The starting design was a nanobody that sat against the type 4 fimbrial biogenesis protein PilY2, from Pseudomonadota, using CDR2, the adjoining framework and CDR3. All structures and binding outcomes here are computational predictions, and none has been measured.

Target: MKVLPMLLALAVPGLCWAEDPQTFEGAGVVFEVQVEKNLVDIDHRLYRLPNSTVRNGMPSLFQVKPGSVVSYSGTVSQPWSTITDIYIHKQMSEQELAEMIEKEQPRQDGEEQPR

Starting nanobody: QVQLVESGGGSVQAGGSLRLSCAASGNTSSIFLTGWFRQAPGKEREGVAALERKRLIRYYADSVKGRFTVSLDNAKNTVYLQMNSLKPEDTALYYCAATHKPIYYLILPVGNYDYWGQGTQVTVSA

A model of the two together, with the target as the first chain:
Amino acid sequence: MKVLPMLLALAVPGLCWAEDPQTFEGAGVVFEVQVEKNLVDIDHRLYRLPNSTVRNGMPSLFQVKPGSVVSYSGTVSQPWSTITDIYIHKQMSEQELAEMIEKEQPRQDGEEQPR
Amino acid sequence: QVQLVESGGGSVQAGGSLRLSCAASGNTSSIFLTGWFRQAPGKEREGVAALERKRLIRYYADSVKGRFTVSLDNAKNTVYLQMNSLKPEDTALYYCAATHKPIYYLILPVGNYDYWGQGTQVTVSA
């Protein structure tokens, strides 16, 4: 799969201007999981978390939940960047998560999409 | 307005390491992305790495992933590029750049960045 994008970039003159594939990595807290849409909200940003992203033989989508403290990496994509690896460091309680949300700065109005 | 000053460039043998610094001043609290770019002679300027200031999400061109690391020292308003396992093809003039615009796709294109430093030279000898 990954070889095909590189071959297309080399073989098509217009695509030789394409940027190298972009990767990303970060850490944050899971706020919501939309299992049926393969989406996860981390620090108020949506990411695609496909079933092919697995840990311990299970899709990570079924292991993360609100309050999961995670580190993640993946590839930049549209409409949501795709997480290809994710690790749960610990699980915040519902009270801890609620306290964190209460302390958030003004201008965060509960929307999942960053502006 | 944002002013950016790079430092830390120099000459090193292949396999060596360098750390570049990008000191920011002015209206730095509203910076969304700080990026590192490079331009070798006869080539177009290309994005190498970027850091999203608020969430500390790091972005890399595939050609440098695993070798380069971007980071922030918030107290000094300084973004670093740690370059390890350097190769002769990493030889270039390196720039830092910044934008206030929230950009979530195609992070490394040059046209997304509004403020630029003057550049610092990195030379990697075989």

Numbering runs sequentially along each chain, without an antibody scheme. Binder Arg58 and Tyr60 paired backbone to backbone with a target strand at Glu25 and Thr23, while binder Ile57 and Tyr59 covered target Phe24. Target Arg45 formed a salt bridge with binder Glu52 and lay against binder Arg55 and Tyr104. In CDR3, the backbones of Ile107 and Leu108 hydrogen-bonded to target Gln22.

Each variant was made from, and compared with, the best design so far, called the incumbent.

## Variant 1: R53W and H100F

With R53W in CDR2 and H100F in CDR3, computed binding went up, and both were carried forward. Neither position held a consistent target contact before or after. Binder Tyr60 gained a backbone hydrogen bond to target Thr23, which may reflect slightly different seating, but neither substitution can be credited separately.

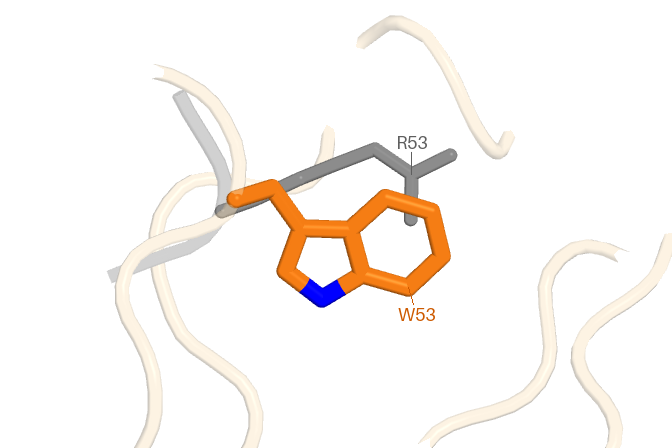
R53W, with the old side chain gray and the new one orange; target residues, blue in close-ups, are too distant to appear here. Here and below, any dashes link polar atoms that lie close in one sampled model; the discussion ignores those that don't recur across predictions.

## Variant 2: L106N

L106N in CDR3 was expected to give a stronger binder, and this variant became the incumbent. Leucine had only grazed target Gln22, while asparagine brushed Gln22, Val76 and Gln78. A small amide may suit a site between two glutamines, although such light contacts explain little.

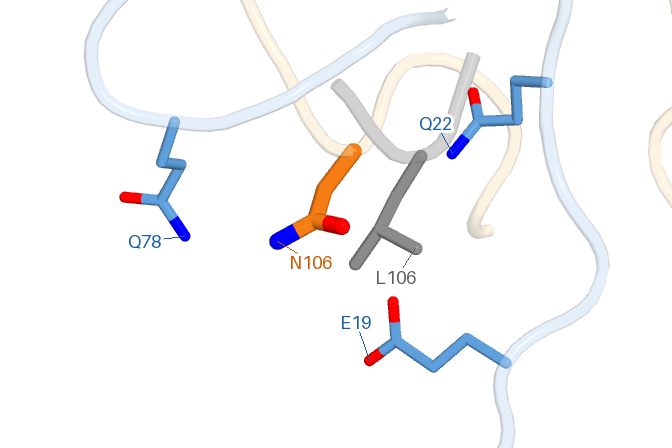
L106N beside target Glu19, Gln22 and Gln78.

## Variant 3: E52W and Y104D

Combining E52W in CDR2 with Y104D in CDR3 sent computed binding down sharply, and both were discarded. The variant could not be placed reliably on the target. Glu52 had paired with the charge of target Arg45 and Tyr104 had rested against it, so losing either could have been responsible.

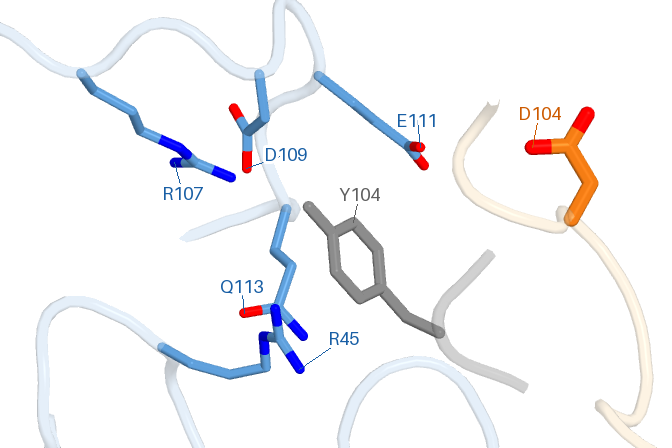
Y104D overlaid on the incumbent's pose, with target Arg45, Arg107, Asp109, Glu111 and Gln113.

## Variant 4: F32N

Computed binding rose with F32N in CDR1, which joined the incumbent. Phenylalanine had made glancing contact with target Arg45, and asparagine had no lasting partner.

The new contacts lay elsewhere, along the target's C-terminal tail. Binder Arg55 gained a salt bridge to target Glu111 and binder Pro102 settled against target Gly110, although binder Lys54 also came near the like charge of target Arg107. Binder Tyr104 now lay along the tail too. Removing the bulky ring may have helped indirectly, by letting neighbouring loops engage this segment.

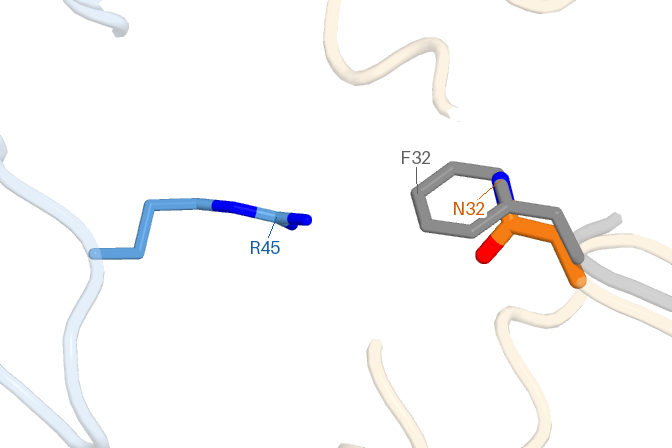
F32N near target Arg45.

## Variant 5: Y104A and P109I

The CDR3 pair Y104A and P109I was expected to make a weaker binder and was dropped. Tyr104 had stretched across target Glu111, Glu112 and Gln113, hydrogen-bonding to the Glu112 backbone. Alanine merely skimmed target Val76, and binder Arg55 lost its salt bridge to Glu111. Position 109 traded one faint target contact, Gln22, for another, Glu19. The missing tyrosine seems the likelier cause, but this pair did not isolate it.

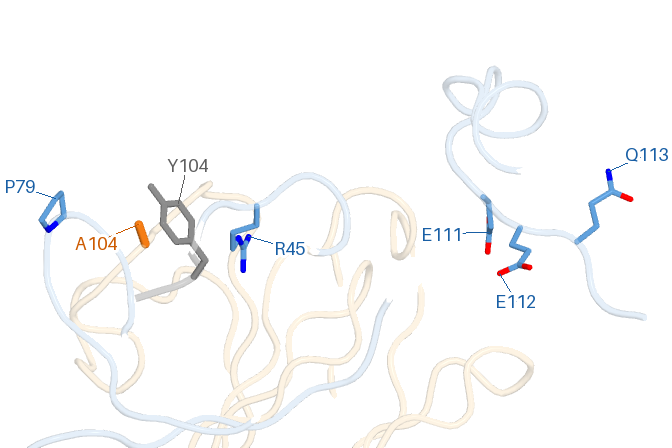
Y104A with target Arg45, Pro79 and Glu111 to Gln113.

## Variant 6: Y104L

Y104L alone lowered computed binding, so tyrosine stayed. Leucine leaned on target Arg45 instead of the tail, and binder Pro102 lost target Gly110. Binder Tyr105 picked up contacts with target Ser77 and Pro79, apparently without making up the difference. Hydrophobic bulk alone seemed insufficient at 104.

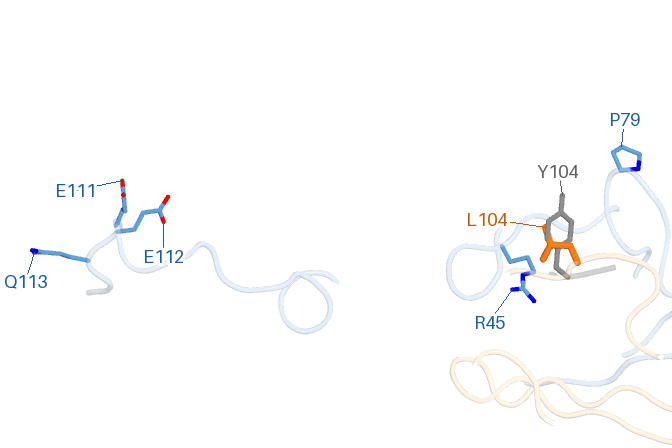
Y104L among target Arg45, Pro79 and Glu111 to Gln113.

## Variant 7: R55Y

R55Y in CDR2 was predicted to be a much weaker binder and was rejected. Arg55 had hydrogen-bonded to the backbone of target Asp43, lain against Arg45 and formed a salt bridge with Glu111. With tyrosine, no dependable binding mode emerged. Arginine's reach and multiple hydrogen-bond donors probably outweighed the cost of sitting near target Arg45 and Arg107.

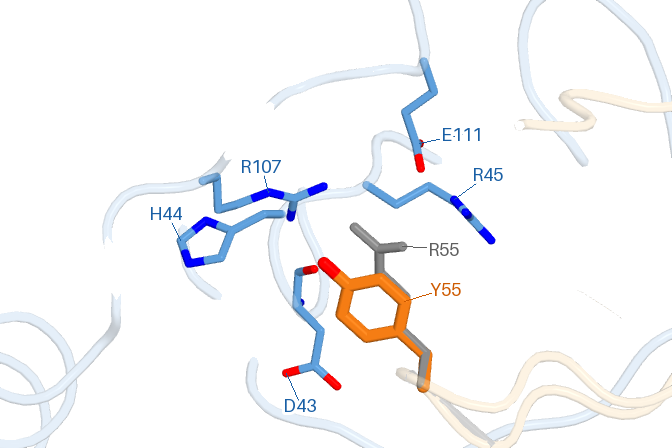
R55Y superimposed on the incumbent's pose, with target Asp43, His44, Arg45, Arg107 and Glu111.

## Variant 8: Y105N

Y105N in CDR3 left computed binding about the same, and the incumbent stood. Asparagine kept tyrosine's contact with target Gln78 and added a hydrogen bond to it, while binder Asn106 gained one to target Gln22. Extra hydrogen bonds often bring little when they replace bonds to water, which may have applied here.

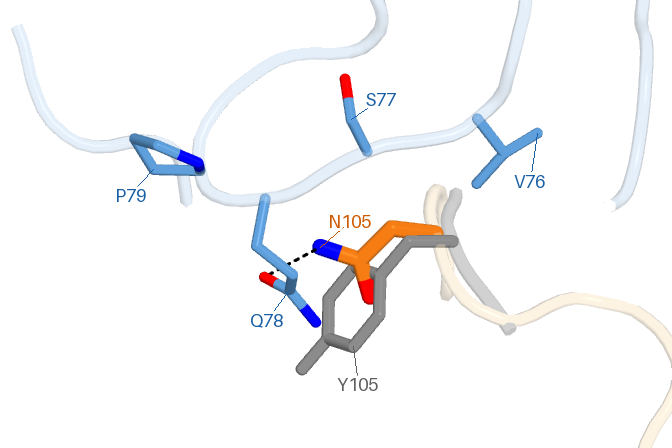
Y105N against target Val76, Ser77, Gln78 and Pro79.

## Variant 9: E52D and Y105L

Computed binding fell steeply with E52D and Y105L together, and neither was kept. The modelled complex was too uncertain to assign contacts. Aspartate retains the charge but is one carbon shorter, so it may have failed to reach target Arg45. Leucine could also have disturbed the contact with target Gln78, leaving the cause unresolved.

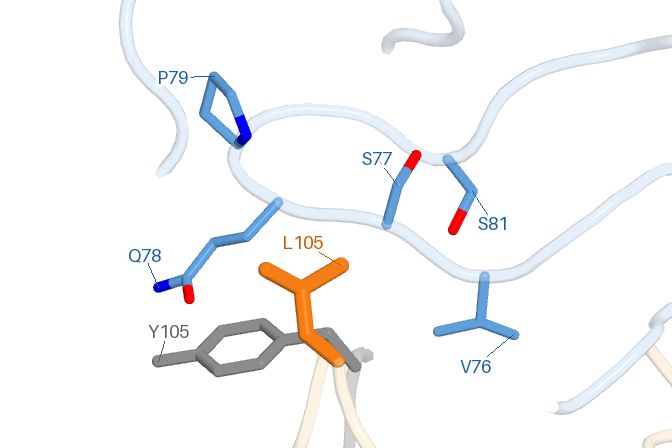
Y105L overlaid on the incumbent's pose, with target Val76 to Pro79 and Ser81.

## Variant 10: I57V and Y105N

Pairing I57V in CDR2 with Y105N made no appreciable difference to computed binding, so the incumbent remained. Valine still sat on target Phe24 and asparagine on target Gln78, and binder Asn106 again hydrogen-bonded to target Gln22. Both smaller side chains apparently preserved enough contact.

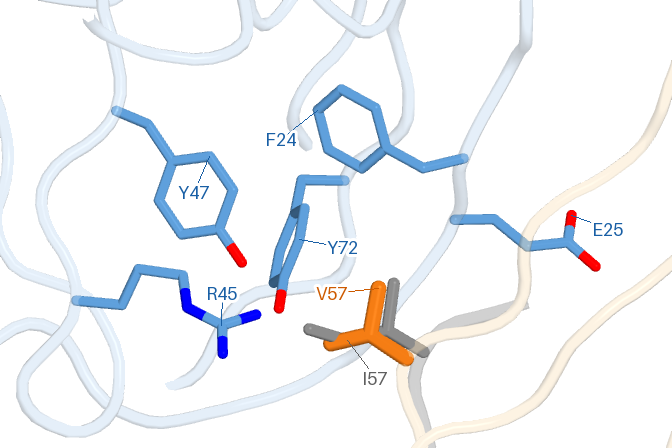
I57V with target Phe24, Glu25, Arg45, Tyr47 and Tyr72.

## Variant 11: R58H

R58H in CDR2 was expected to yield a weaker binder and was set aside. Histidine preserved the backbone pairing with target Glu25 but lost arginine's salt bridge and packing against that residue. A new contact between binder Asp62 and target Pro21 did not offset this. The long, positive side chain therefore seemed to contribute beyond the strand pairing.

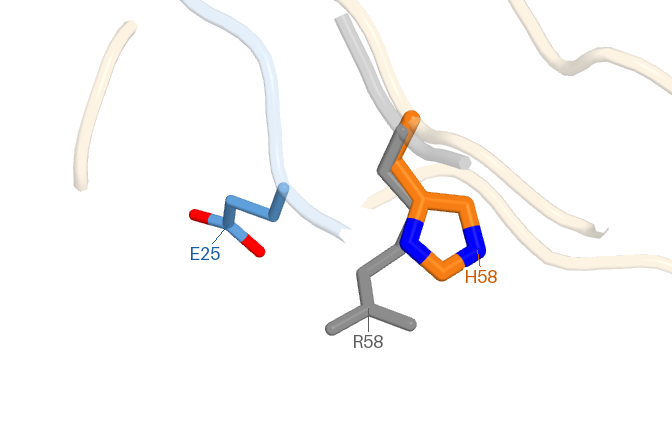
R58H opposite target Glu25.

## Variant 12: E52L

With E52L, computed binding dropped a long way, and glutamate was retained. Leucine cannot form the salt bridge to target Arg45, and the variant found no convincing placement. This single substitution showed that position 52 was sensitive by itself. Along with the tryptophan and aspartate variants, it suggested a need for both negative charge and reach.

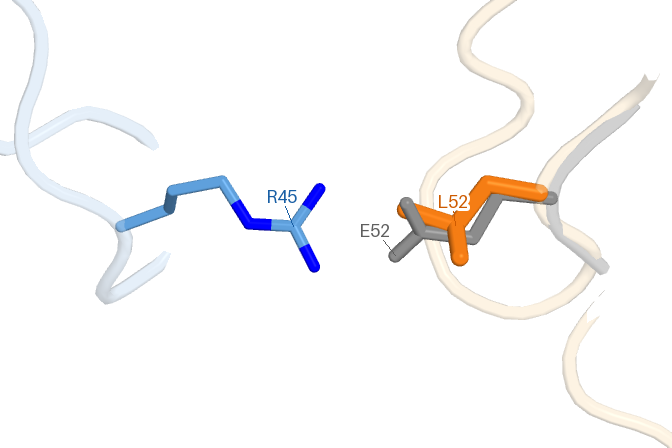
E52L superimposed on the incumbent's pose, beside target Arg45.

## Variant 13: R55I

R55I was expected to be a far weaker binder and was not adopted. Its position on the target was too uncertain to interpret. Short, branched and nonpolar, isoleucine could supply neither the hydrogen bond to target Asp43 nor the salt bridge to Glu111, which plausibly explains the loss.

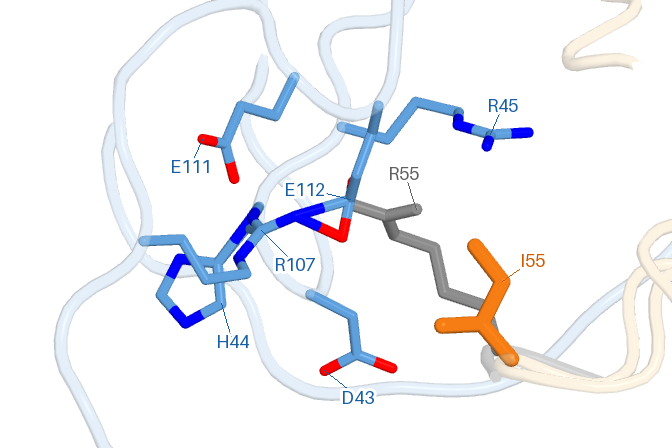
R55I with target Asp43, His44, Arg45, Arg107, Glu111 and Glu112.

## Variant 14: R55K and P102G

Computed binding went down with R55K plus P102G in CDR3, leaving the incumbent in place. Lysine kept the salt bridge to target Glu111 and touched Asp43 and Arg45, but lacked the hydrogen bond to the Asp43 backbone. Glycine lost proline's contact with target Gly110, and binder Tyr104 lost packing against target Glu112 and Gln113.

The decline was milder than with tyrosine or isoleucine at 55, suggesting that positive charge did part of arginine's job. The remaining loss could have come from lysine, a more flexible CDR3 or both.

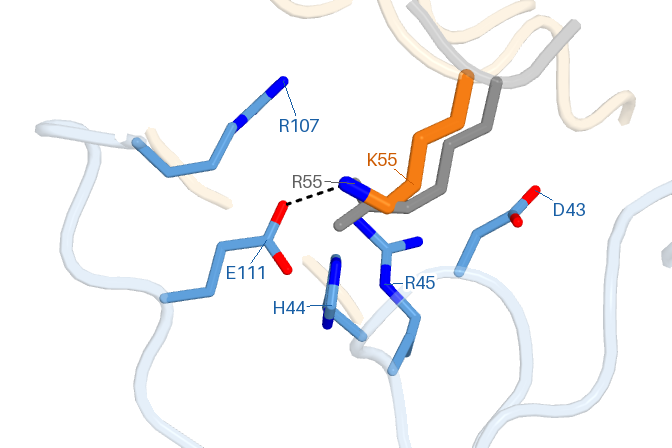
R55K near target Asp43, His44, Arg45, Arg107 and Glu111.

## Variant 15: Y104F

Y104F was predicted to make a weaker binder and was not carried forward. Phenylalanine still lay along target Glu111 to Gln113 and also met Arg45, but could not hydrogen-bond to the Glu112 backbone. Binder Lys54 gained a salt bridge to target Glu111, without restoring computed binding. Since only the hydroxyl was removed, its hydrogen bond probably mattered, and the alanine and leucine variants had lacked it too.

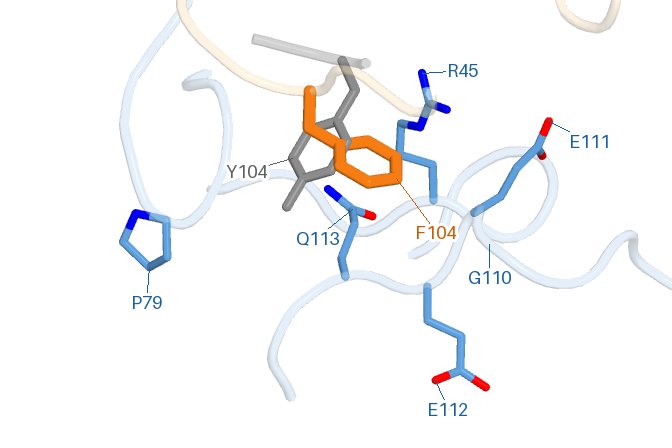
Y104F alongside target Arg45, Pro79 and Gly110 to Gln113.

## Variant 16: Y59Q

Y59Q in CDR2 brought a large fall in computed binding and was discarded. Tyrosine had spanned target Phe24 and Val76, whereas glutamine gave no trustworthy complex. A flexible, polar amide was probably a poor replacement for a broad ring on this hydrophobic patch.

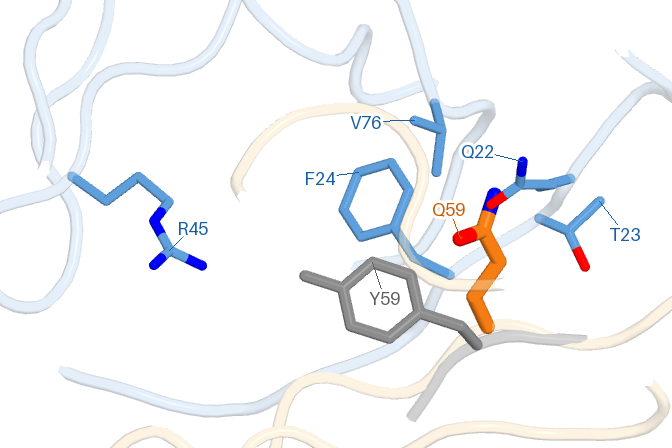
Y59Q overlaid on the incumbent's pose, with target Gln22, Thr23, Phe24, Arg45 and Val76.

## The final design and what PilY2 favored

The best design was variant 4, carrying F32N, R53W, H100F and L106N, and it was expected to be a much stronger binder than the start. Its complex was predicted with confidence. None of the four new side chains made substantial target contact, so their benefit was probably indirect.

Final nanobody: QVQLVESGGGSVQAGGSLRLSCAASGNTSSINLTGWFRQAPGKEREGVAALEWKRLIRYYADSVKGRFTVSLDNAKNTVYLQMNSLKPEDTALYYCAATFKPIYYNILPVGNYDYWGQGTQVTVSA

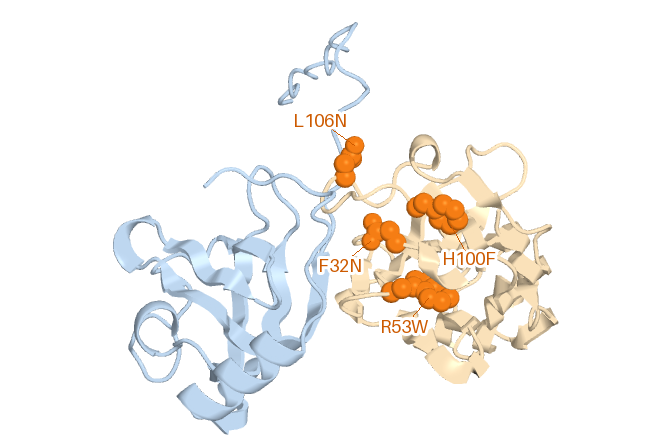
The final complex, with the target pale blue, the binder pale orange and the side chains changed from the start as orange spheres.

The predictions favored a binder anchored through CDR2, with Glu52 paired to target Arg45, Arg55 reaching target Asp43 and Glu111, Arg58 on target Glu25, and the Tyr59 ring over target Phe24 and Val76. Binder positions 58 and 60 supplied backbone pairing with the target strand. In CDR3, they favored tyrosine at 104, with its ring along the target's tail and its hydroxyl available to the backbone. Valine at 57 and asparagine at 105 were tolerated without gain.

The changes to avoid, by these predictions, were removing the charges at binder positions 52, 55 and 58, replacing the ring at 59 with an amide, and giving up the hydroxyl at 104. The computed gains came from positions with little or no target contact, while those central side chains stayed unchanged.